# Substitutions in an antibody Fv designed against ribosomal protein L29

The target was bacterial L29, a protein of the large (50S) ribosomal subunit. Its modelled binding site comprised two helical segments and their connecting loop, a surface rich in arginine and lysine with several glutamates and a few exposed hydrophobic side chains.

Target sequence, possibly only part of the protein: MEFTEDDLREAKRQIDSILHKLRETVKTLESKEHAERYRSQVTLTRRRIKAFEIANRLIEEKRQAVPD

Starting Fv: VH: QVQLVESGGGVVRPGRSLRLSCAASGFTGRVLFENWVRQAPGKGLEWVAFISVKRGTTYYRDSVKGRFTISRDDSKNTLYLQMNSLRTEDTAVYYCARYEVSDDYGSDGDSDKEVWGLGTTVTVSS VL: DIVMTQSPLSLSVTPGEPASISCRSSQSLINDDGYNILDWYLQKPGHSPQLLIYLASERDSGVPDRFSGSGSGTEYTLKISRVEAEDVGVYYCMQSNESSSTFGQGTKLEIK

Predicted starting complex, target first:
């Protein structure tokens, strides 16, 4: 399946919005008084951040790899 | 690669003291907290104590409160368990366990991990 | 303290066949964000414990997809779809939904 430049731009915009929310969530979880109870949520959230950062990198590589 | 190694175990009589250490090598992340977990011979796992790195908050299982003290030396990245007034029921292999987070989100790195040491044996017998 | 009860305490499995381990808690393990704060560990013979599953159903990094976790509230299950020789060891469920973590008694898995 081929994606247009507009598809890739919109996907990146949506992922960036999700990443912002996930990064704020991690800050909140790590600041809780009983942070040990939230360690698994921190793990899950940080792994999702990594997954979306990888996706953003691949989207950008795809946008730049289009032949002239 | 982070590797944790416990030391300080031994054979002692009831009422004596031991101090366990947990040293880390291959520093790869930001430590959020650490635990001591023990396992009596032929028995299951039992959580003992907790410490958070940033706040220094500690928790203990009821059976060790007032006898055991968990602490850290942040400059040496080393965890300790001071065990006083030892009892025969404290006989176990003691593991340290550490929760780390990584701020390097590169495609080839792990962001978070729980790391366990190899264990050190404490035997309390008359 | 929250009591964690595992069943069975021992099982013997033919390689390639499935295995199932249950864990029951004396209180709900659902936290204020709606997550099930229940982990599964494997302790292979002669080794320290290793995390398999967190939040009841999330596999840890590097854990094969033949391992799966399910359940909610007070009842949880670990399944191995096809047991392999390397799966031998003692399986523990653990809750960390309060300041005192507690482990189940352990389930010893053997190959027959």
């Amino acid at each position: 399946m081929e994606f247009t430049e507009d598809d890739l731009r919109e996907a990146k915009r949506q992922i960036d919005s999700i990443l912002h929310k996930l990064r704020e969530t991690v800050k909140t979880l790590e600041s809780k008084e009983h942070a040990e109870r939230y360690r698994s949520q921190v793990t899950l959230t940080r792994r999702r951040i990594k997954a979306f950062e990888i996706a953003n990198r691949l989207i950008e590589e795809k946008r730049q790899a289009v032949p002239d | 690669q982070v590797q944790l190694v416990e030391s300080g175990g031994g054979v002692v009589r009831p009422g004596r003291s031991l101090r366990l250490s947990c040293a880390a090598s291959g520093f790869t992340g930001r430590v959020l907290f650490e635990n001591w977990v023990r396992q009596a011979p032929g028995k299951g796992l039992e959580w003992v104590a907790f410490i958070s790195v940033k706040r220094g908050t500690t928790y203990y299982r009821d059976s060790v409160k007032g006898r055991f003290t968990i602490s850290r030396d942040d400059s040496k990245n080393t965890l300790y368990l001071q065990m006083n007034s030892l009892r025969t029921e404290d006989t176990a292999v003691y593991y340290c366990a550490r929760y780390e987070v990584s701020d390097d989100y590169g495609s080839d790195g792990d962001s978070d991990k729980e790391v366990w040491g190899l264990g050190t044996t404490v035997t309390v017998s008359s | 303290d929250i009591v964690m009860t595992q069943s069975p305490l021992s099982l013997s499995v033919t390689p390639g066949e499935p295995a199932s381990i249950s864990c029951r808690s004396s209180q709900s393990l659902i936290n204020d964000d709606g997550y099930n704060i229940l982990d599964w560990y494997l302790q292979k013979p002669g080794h320290s414990p290793q995390l398999l599953i967190y939040l009841a159903s999330e596999r840890d990094s590097g854990v094969p997809d033949r391992f799966s976790g399910s359940g909610s509230g007070t009842e949880y299950t670990l399944k191995i779809s096809r047991v392999e020789a390397e799966d031998v060891g003692v399986y523990y469920c653990m809750q960390s939904n309060e300041s005192s973590s507690t482990f189940g008694q352990g389930t010893k898995l053997e190959i027959k």

All structures and binding outcomes were computational predictions, and none was measured experimentally. Binder residues carry the prefix HC (heavy chain) or LC (light chain) and are numbered sequentially along each chain; unprefixed residues belong to the target. Each design was made from, and compared with, the current lead, initially the starting Fv.

## LC I37L

LC Ile37, in CDR-L1, grazed Arg37 and Gln41. Leucine was predicted to be harmless, and the current lead was kept. The new residue only brushed Arg37, while LC Tyr35 gained contact with Leu44. Side-chain branching probably mattered little at so peripheral a position.

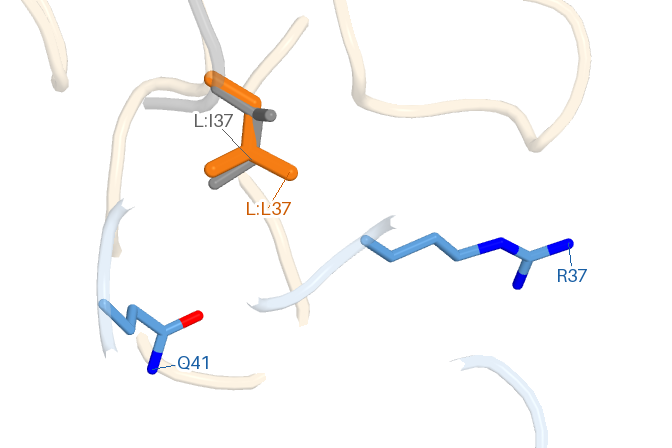
LC I37L, with the old side chain in gray, the new one in orange, and target Arg37 and Gln41 in blue. The close-ups each come from a single predicted structure, whose polar contacts are dashed; the text goes by what most predictions agree on, which may be fewer bonds.

## HC R30S / LC L55D

HC Arg30, in CDR-H1, formed a salt bridge with Glu30 but lay near the similarly charged Arg46. LC Leu55, in CDR-L2, rested against Ser40, Gln41 and Leu44. Predicted affinity decreased, and the pair was dropped. The serine made no lasting contact, the aspartate scarcely reached Ser40, and the salt bridge from LC Asp60 to Arg47 disappeared. Lost charge pairing, lost hydrophobic packing or both could have been responsible.

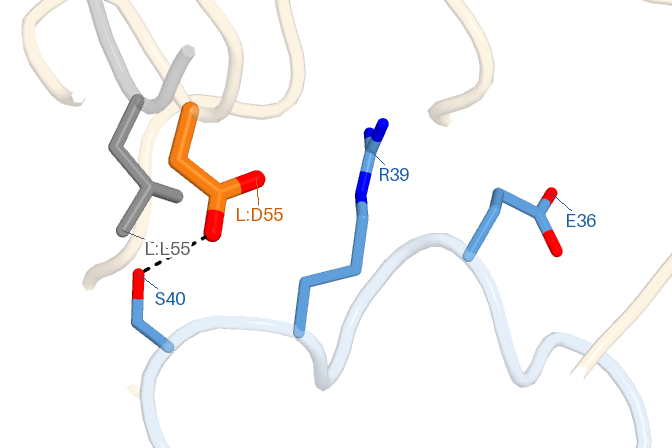
LC L55D near Glu36, Arg39 and Ser40, with the earlier binder superimposed on the new pose.

## LC Y54N

The framework residue LC Tyr54 lay across Ser40, Thr43 and Leu44 and hydrogen-bonded to Arg47. Asparagine was predicted to be very harmful and was rejected. The variant could not be placed reliably on the target, leaving its contacts unknown. A short amide presumably could not replace the broad surface of the ring.

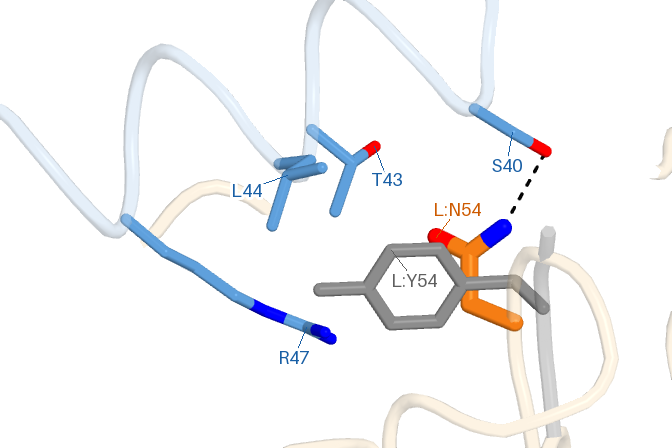
LC Y54N with Ser40, Thr43, Leu44 and Arg47.

## HC G109D/D112A

In CDR-H3, HC Gly109 lightly touched Lys50, while HC Asp112 contacted Thr43 and Arg46 and hydrogen-bonded through its backbone to Arg47. Predicted affinity increased, and this design became the current lead. HC Asp109 formed a backbone hydrogen bond to Lys50, HC Ala112 retained the Thr43 and Arg47 interactions, and HC Tyr99 reached Val42. Relocating the negative charge may have seated the loop better on this basic helix, although neither substitution was tested alone.

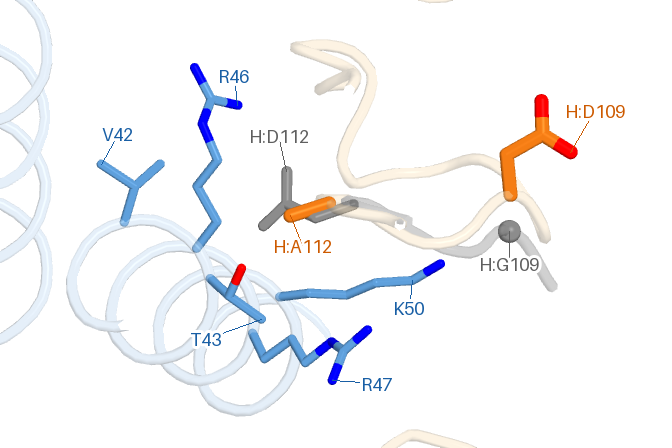
HC G109D/D112A with Val42, Thr43, Arg46, Arg47 and Lys50.

## HC G106D

HC Gly106, in CDR-H3, had no persistent contact with the target. Predicted affinity was about the same with aspartate, which was not adopted. The carboxylate likewise found no partner, suggesting that extra negative charge alone offered little.

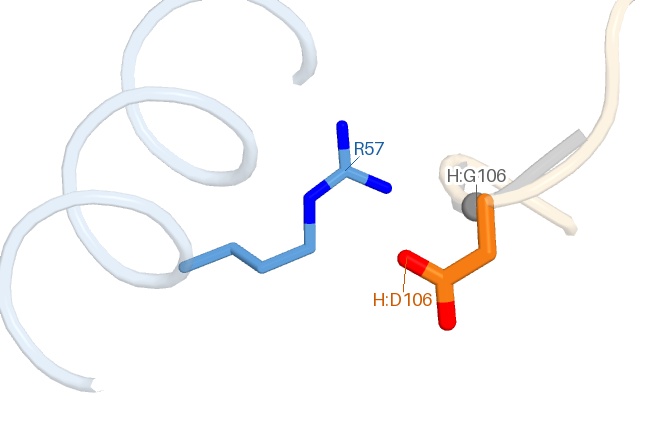
HC G106D with target Arg57.

## HC V101D/Y105Q

Within CDR-H3, HC Val101 leaned on Arg46, and HC Tyr105 hydrogen-bonded to that arginine while covering it, Ile49, Lys50 and Glu53. Together the substitutions were predicted to be harmless, and the current lead stood. The glutamine lost the tyrosine's contacts, whereas HC Asp101 formed a salt bridge with Arg46, albeit near the acidic Glu30. LC Asp32 also paired with Lys32. Gains and losses may have cancelled.

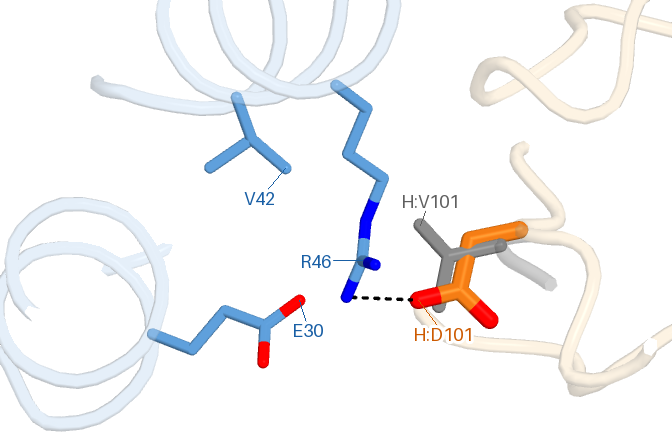
HC V101D with Glu30, Val42 and Arg46.

## LC D39I

LC Asp39, in CDR-L1, formed a salt bridge with Arg39. Isoleucine left predicted affinity essentially unchanged and was not retained. It only skimmed Arg39 and Ser40. Because HC Glu114 also paired with Arg39, the lost bridge may have been redundant.

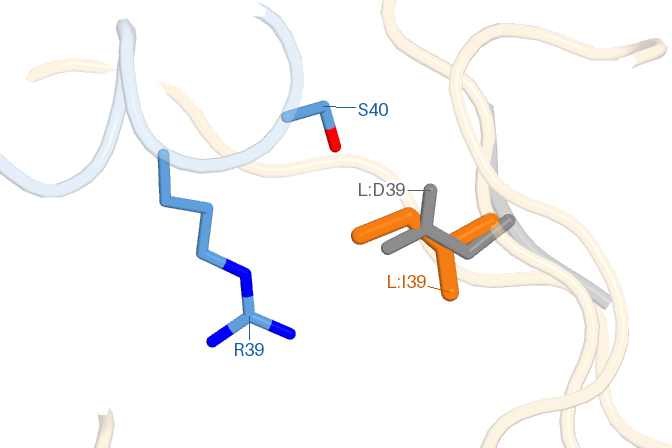
LC D39I with Arg39 and Ser40.

## HC Y99A

HC Tyr99, in CDR-H3, lay against Arg39 and Val42 and hydrogen-bonded to the Arg39 backbone and to both backbone and side chain of Thr43. Truncation to alanine was predicted to impair binding and was discarded. Alanine maintained no target contact, so the loss probably reflected the missing ring and hydroxyl.

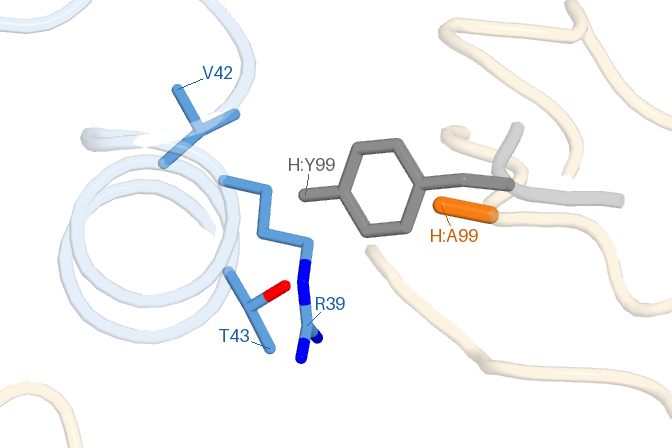
HC Y99A with Arg39, Val42 and Thr43.

## HC Y59H

HC Tyr59, in CDR-H2, hydrogen-bonded to His34 in the target's loop. Histidine was predicted to be helpful and joined the current lead. It bonded to Glu36 instead. The shorter imidazole may have been well placed to donate to a carboxylate, generally a strong hydrogen-bond acceptor.

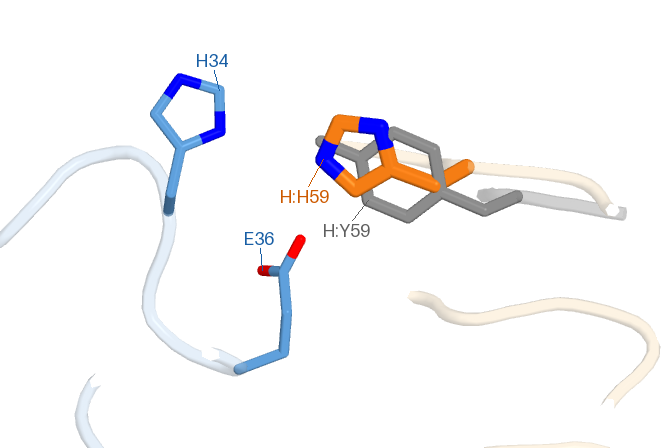
HC Y59H with His34 and Glu36.

## LC I37S

LC Ile37 still made only glancing contact with Arg37 and Gln41. With serine, predicted affinity was similar, and the current lead was kept. Serine did not engage the target. Elsewhere, LC Asp32 gained contact with Tyr38 and LC Ser99 with Glu36, while HC Glu114 lost its bridge to Arg39. As with leucine, the position appeared tolerant.

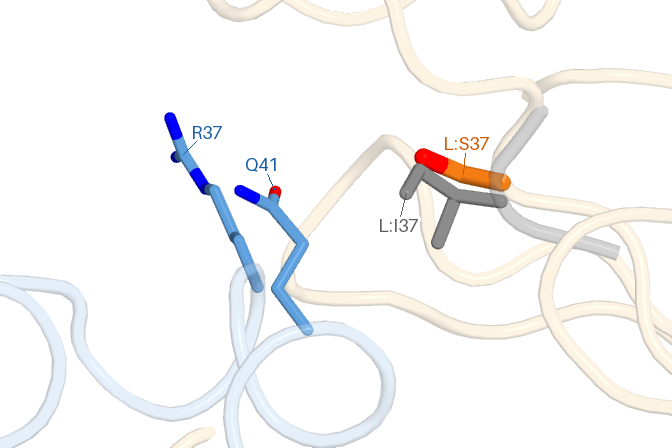
LC I37S with Arg37 and Gln41.

## LC Y54E/S99A

LC Tyr54 covered Ser40, Thr43 and Leu44, and LC Ser99, in CDR-L3, hydrogen-bonded to Arg37. Predicted affinity was far lower, and the design was rejected. The glutamate formed salt bridges with Arg39 and Arg47 and contacted Ser40 and Thr43, but not Leu44. The alanine lost the Arg37 hydrogen bond, and the links from HC His59 to Glu36 and HC Asp110 to Arg47 also disappeared. Given the result for LC Y54N, removal of the ring was a likely cause despite the new charge pairs, though LC S99A may have contributed.

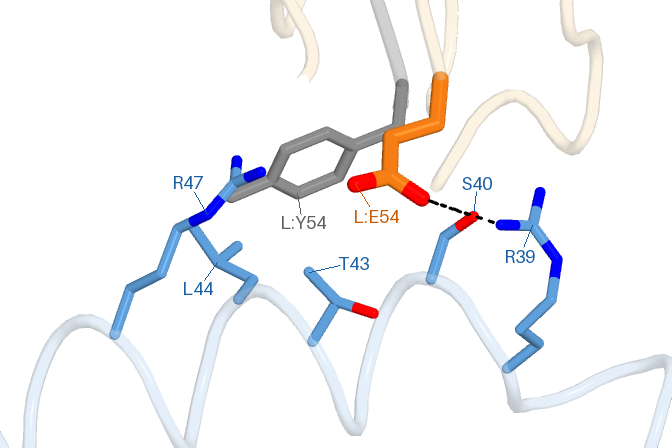
LC Y54E with Arg39, Ser40, Thr43, Leu44 and Arg47.

## HC R55Y

HC Arg55, in CDR-H2, hydrogen-bonded to the Ser31 backbone and rested against Glu33. Tyrosine was predicted to be harmless but was not carried forward. It preserved both interactions and added packing against Ser31, suggesting that either large hydrogen-bond donor could serve.

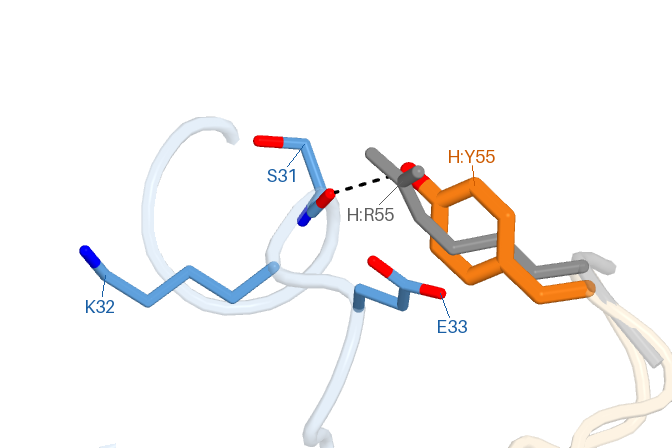
HC R55Y with Ser31, Lys32 and Glu33.

## HC S52N

HC Ser52, in CDR-H2, had no consistent partner on the target. Asparagine was predicted to improve binding, and this design became the current lead. The amide just reached Ala35, and LC Ser99 gained contact with Glu36. These small changes did not clearly explain the result.

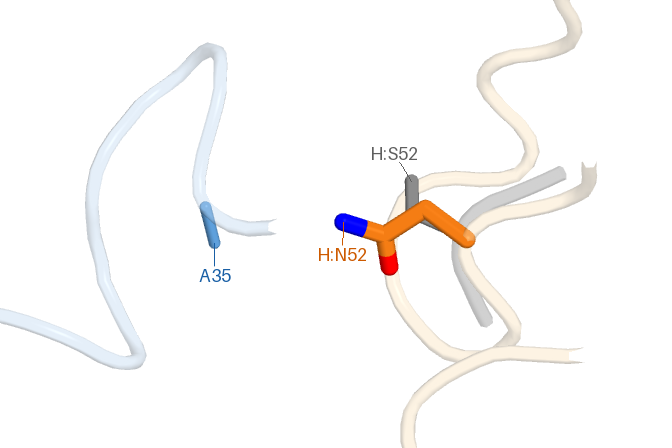
HC S52N with Ala35.

## LC Y35W

LC Tyr35, in CDR-L1, sat against Gln41 and Leu44. Predicted affinity hardly changed with tryptophan, so tyrosine was retained. The larger ring met the same residues, and its extra area apparently added little.

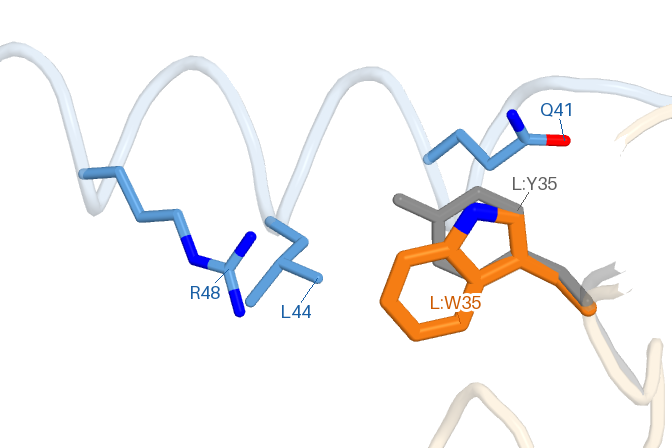
LC Y35W with Gln41, Leu44 and Arg48.

## HC Y105F

HC Tyr105 spanned Arg46, Ile49, Lys50 and Glu53, with a hydrogen bond to Arg46. Removing its hydroxyl was predicted to be harmless, and the current lead stayed in place. Phenylalanine kept the packing without the hydrogen bond, which therefore seemed dispensable. Even the ring had been replaceable when glutamine was accompanied by HC V101D.

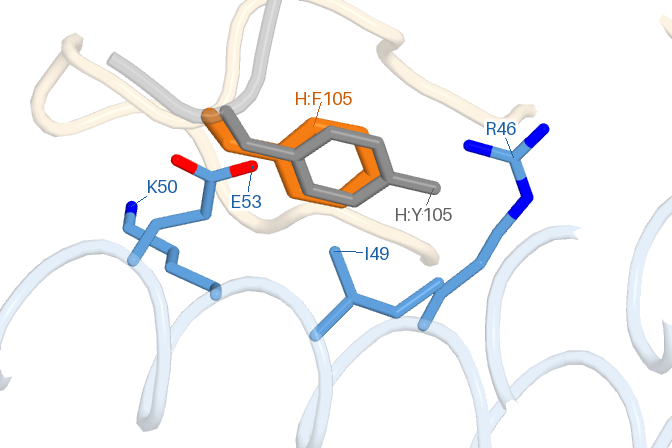
HC Y105F with Arg46, Ile49, Lys50 and Glu53.

## HC Y99V / LC L55G

HC Tyr99 engaged Arg39, Val42 and Thr43, while LC Leu55 contacted Ser40, Gln41 and Leu44. The pair was predicted to impair binding severely and was dropped. Valine made no stable contact, glycine offered only a backbone hydrogen bond to Ser40, and LC Tyr35 lost touch with Leu44. Stripping bulk from both chains probably left this helix poorly covered, although the share of each substitution was unresolved.

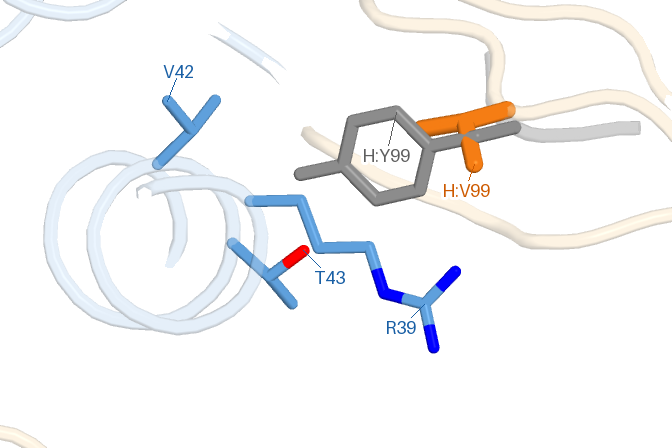
HC Y99V with Arg39, Val42 and Thr43.

## Final design and interface preferences

The best design carried HC S52N/Y59H/G109D/D112A with an unchanged LC. Its predicted affinity was far higher than that of the starting Fv, and its interface was modelled with confidence.

Final Fv: VH: QVQLVESGGGVVRPGRSLRLSCAASGFTGRVLFENWVRQAPGKGLEWVAFINVKRGTTHYRDSVKGRFTISRDDSKNTLYLQMNSLRTEDTAVYYCARYEVSDDYGSDDDSAKEVWGLGTTVTVSS VL: DIVMTQSPLSLSVTPGEPASISCRSSQSLINDDGYNILDWYLQKPGHSPQLLIYLASERDSGVPDRFSGSGSGTEYTLKISRVEAEDVGVYYCMQSNESSSTFGQGTKLEIK

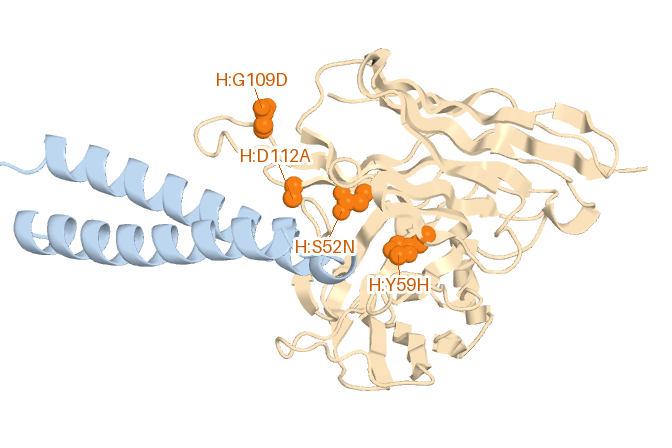
The final complex, with the target in pale blue, the binder in pale orange and side chains differing from the start as orange spheres.

The predictions favored large side chains over the target helix from Arg39 to Leu44. The clearest cases were LC Tyr54, which supplied a broad ring, and HC Tyr99, which combined packing with hydrogen bonds. Hydrophobic LC Leu55 probably belonged with them, although it was only changed in pairs. At LC position 35 and HC position 105, a different aromatic ring served equally well.

Around this core, the predictions favored HC His59 as a partner for Glu36, HC Asn52 near Ala35, and HC Asp109 together with a small HC Ala112. Acidic binder residues complemented Arg39, Arg46 and Arg47, but not every salt bridge was needed, and an unpartnered charge brought no predicted benefit. The main changes to avoid were those that replaced the central tyrosines with smaller side chains, even where a replacement offered new salt bridges.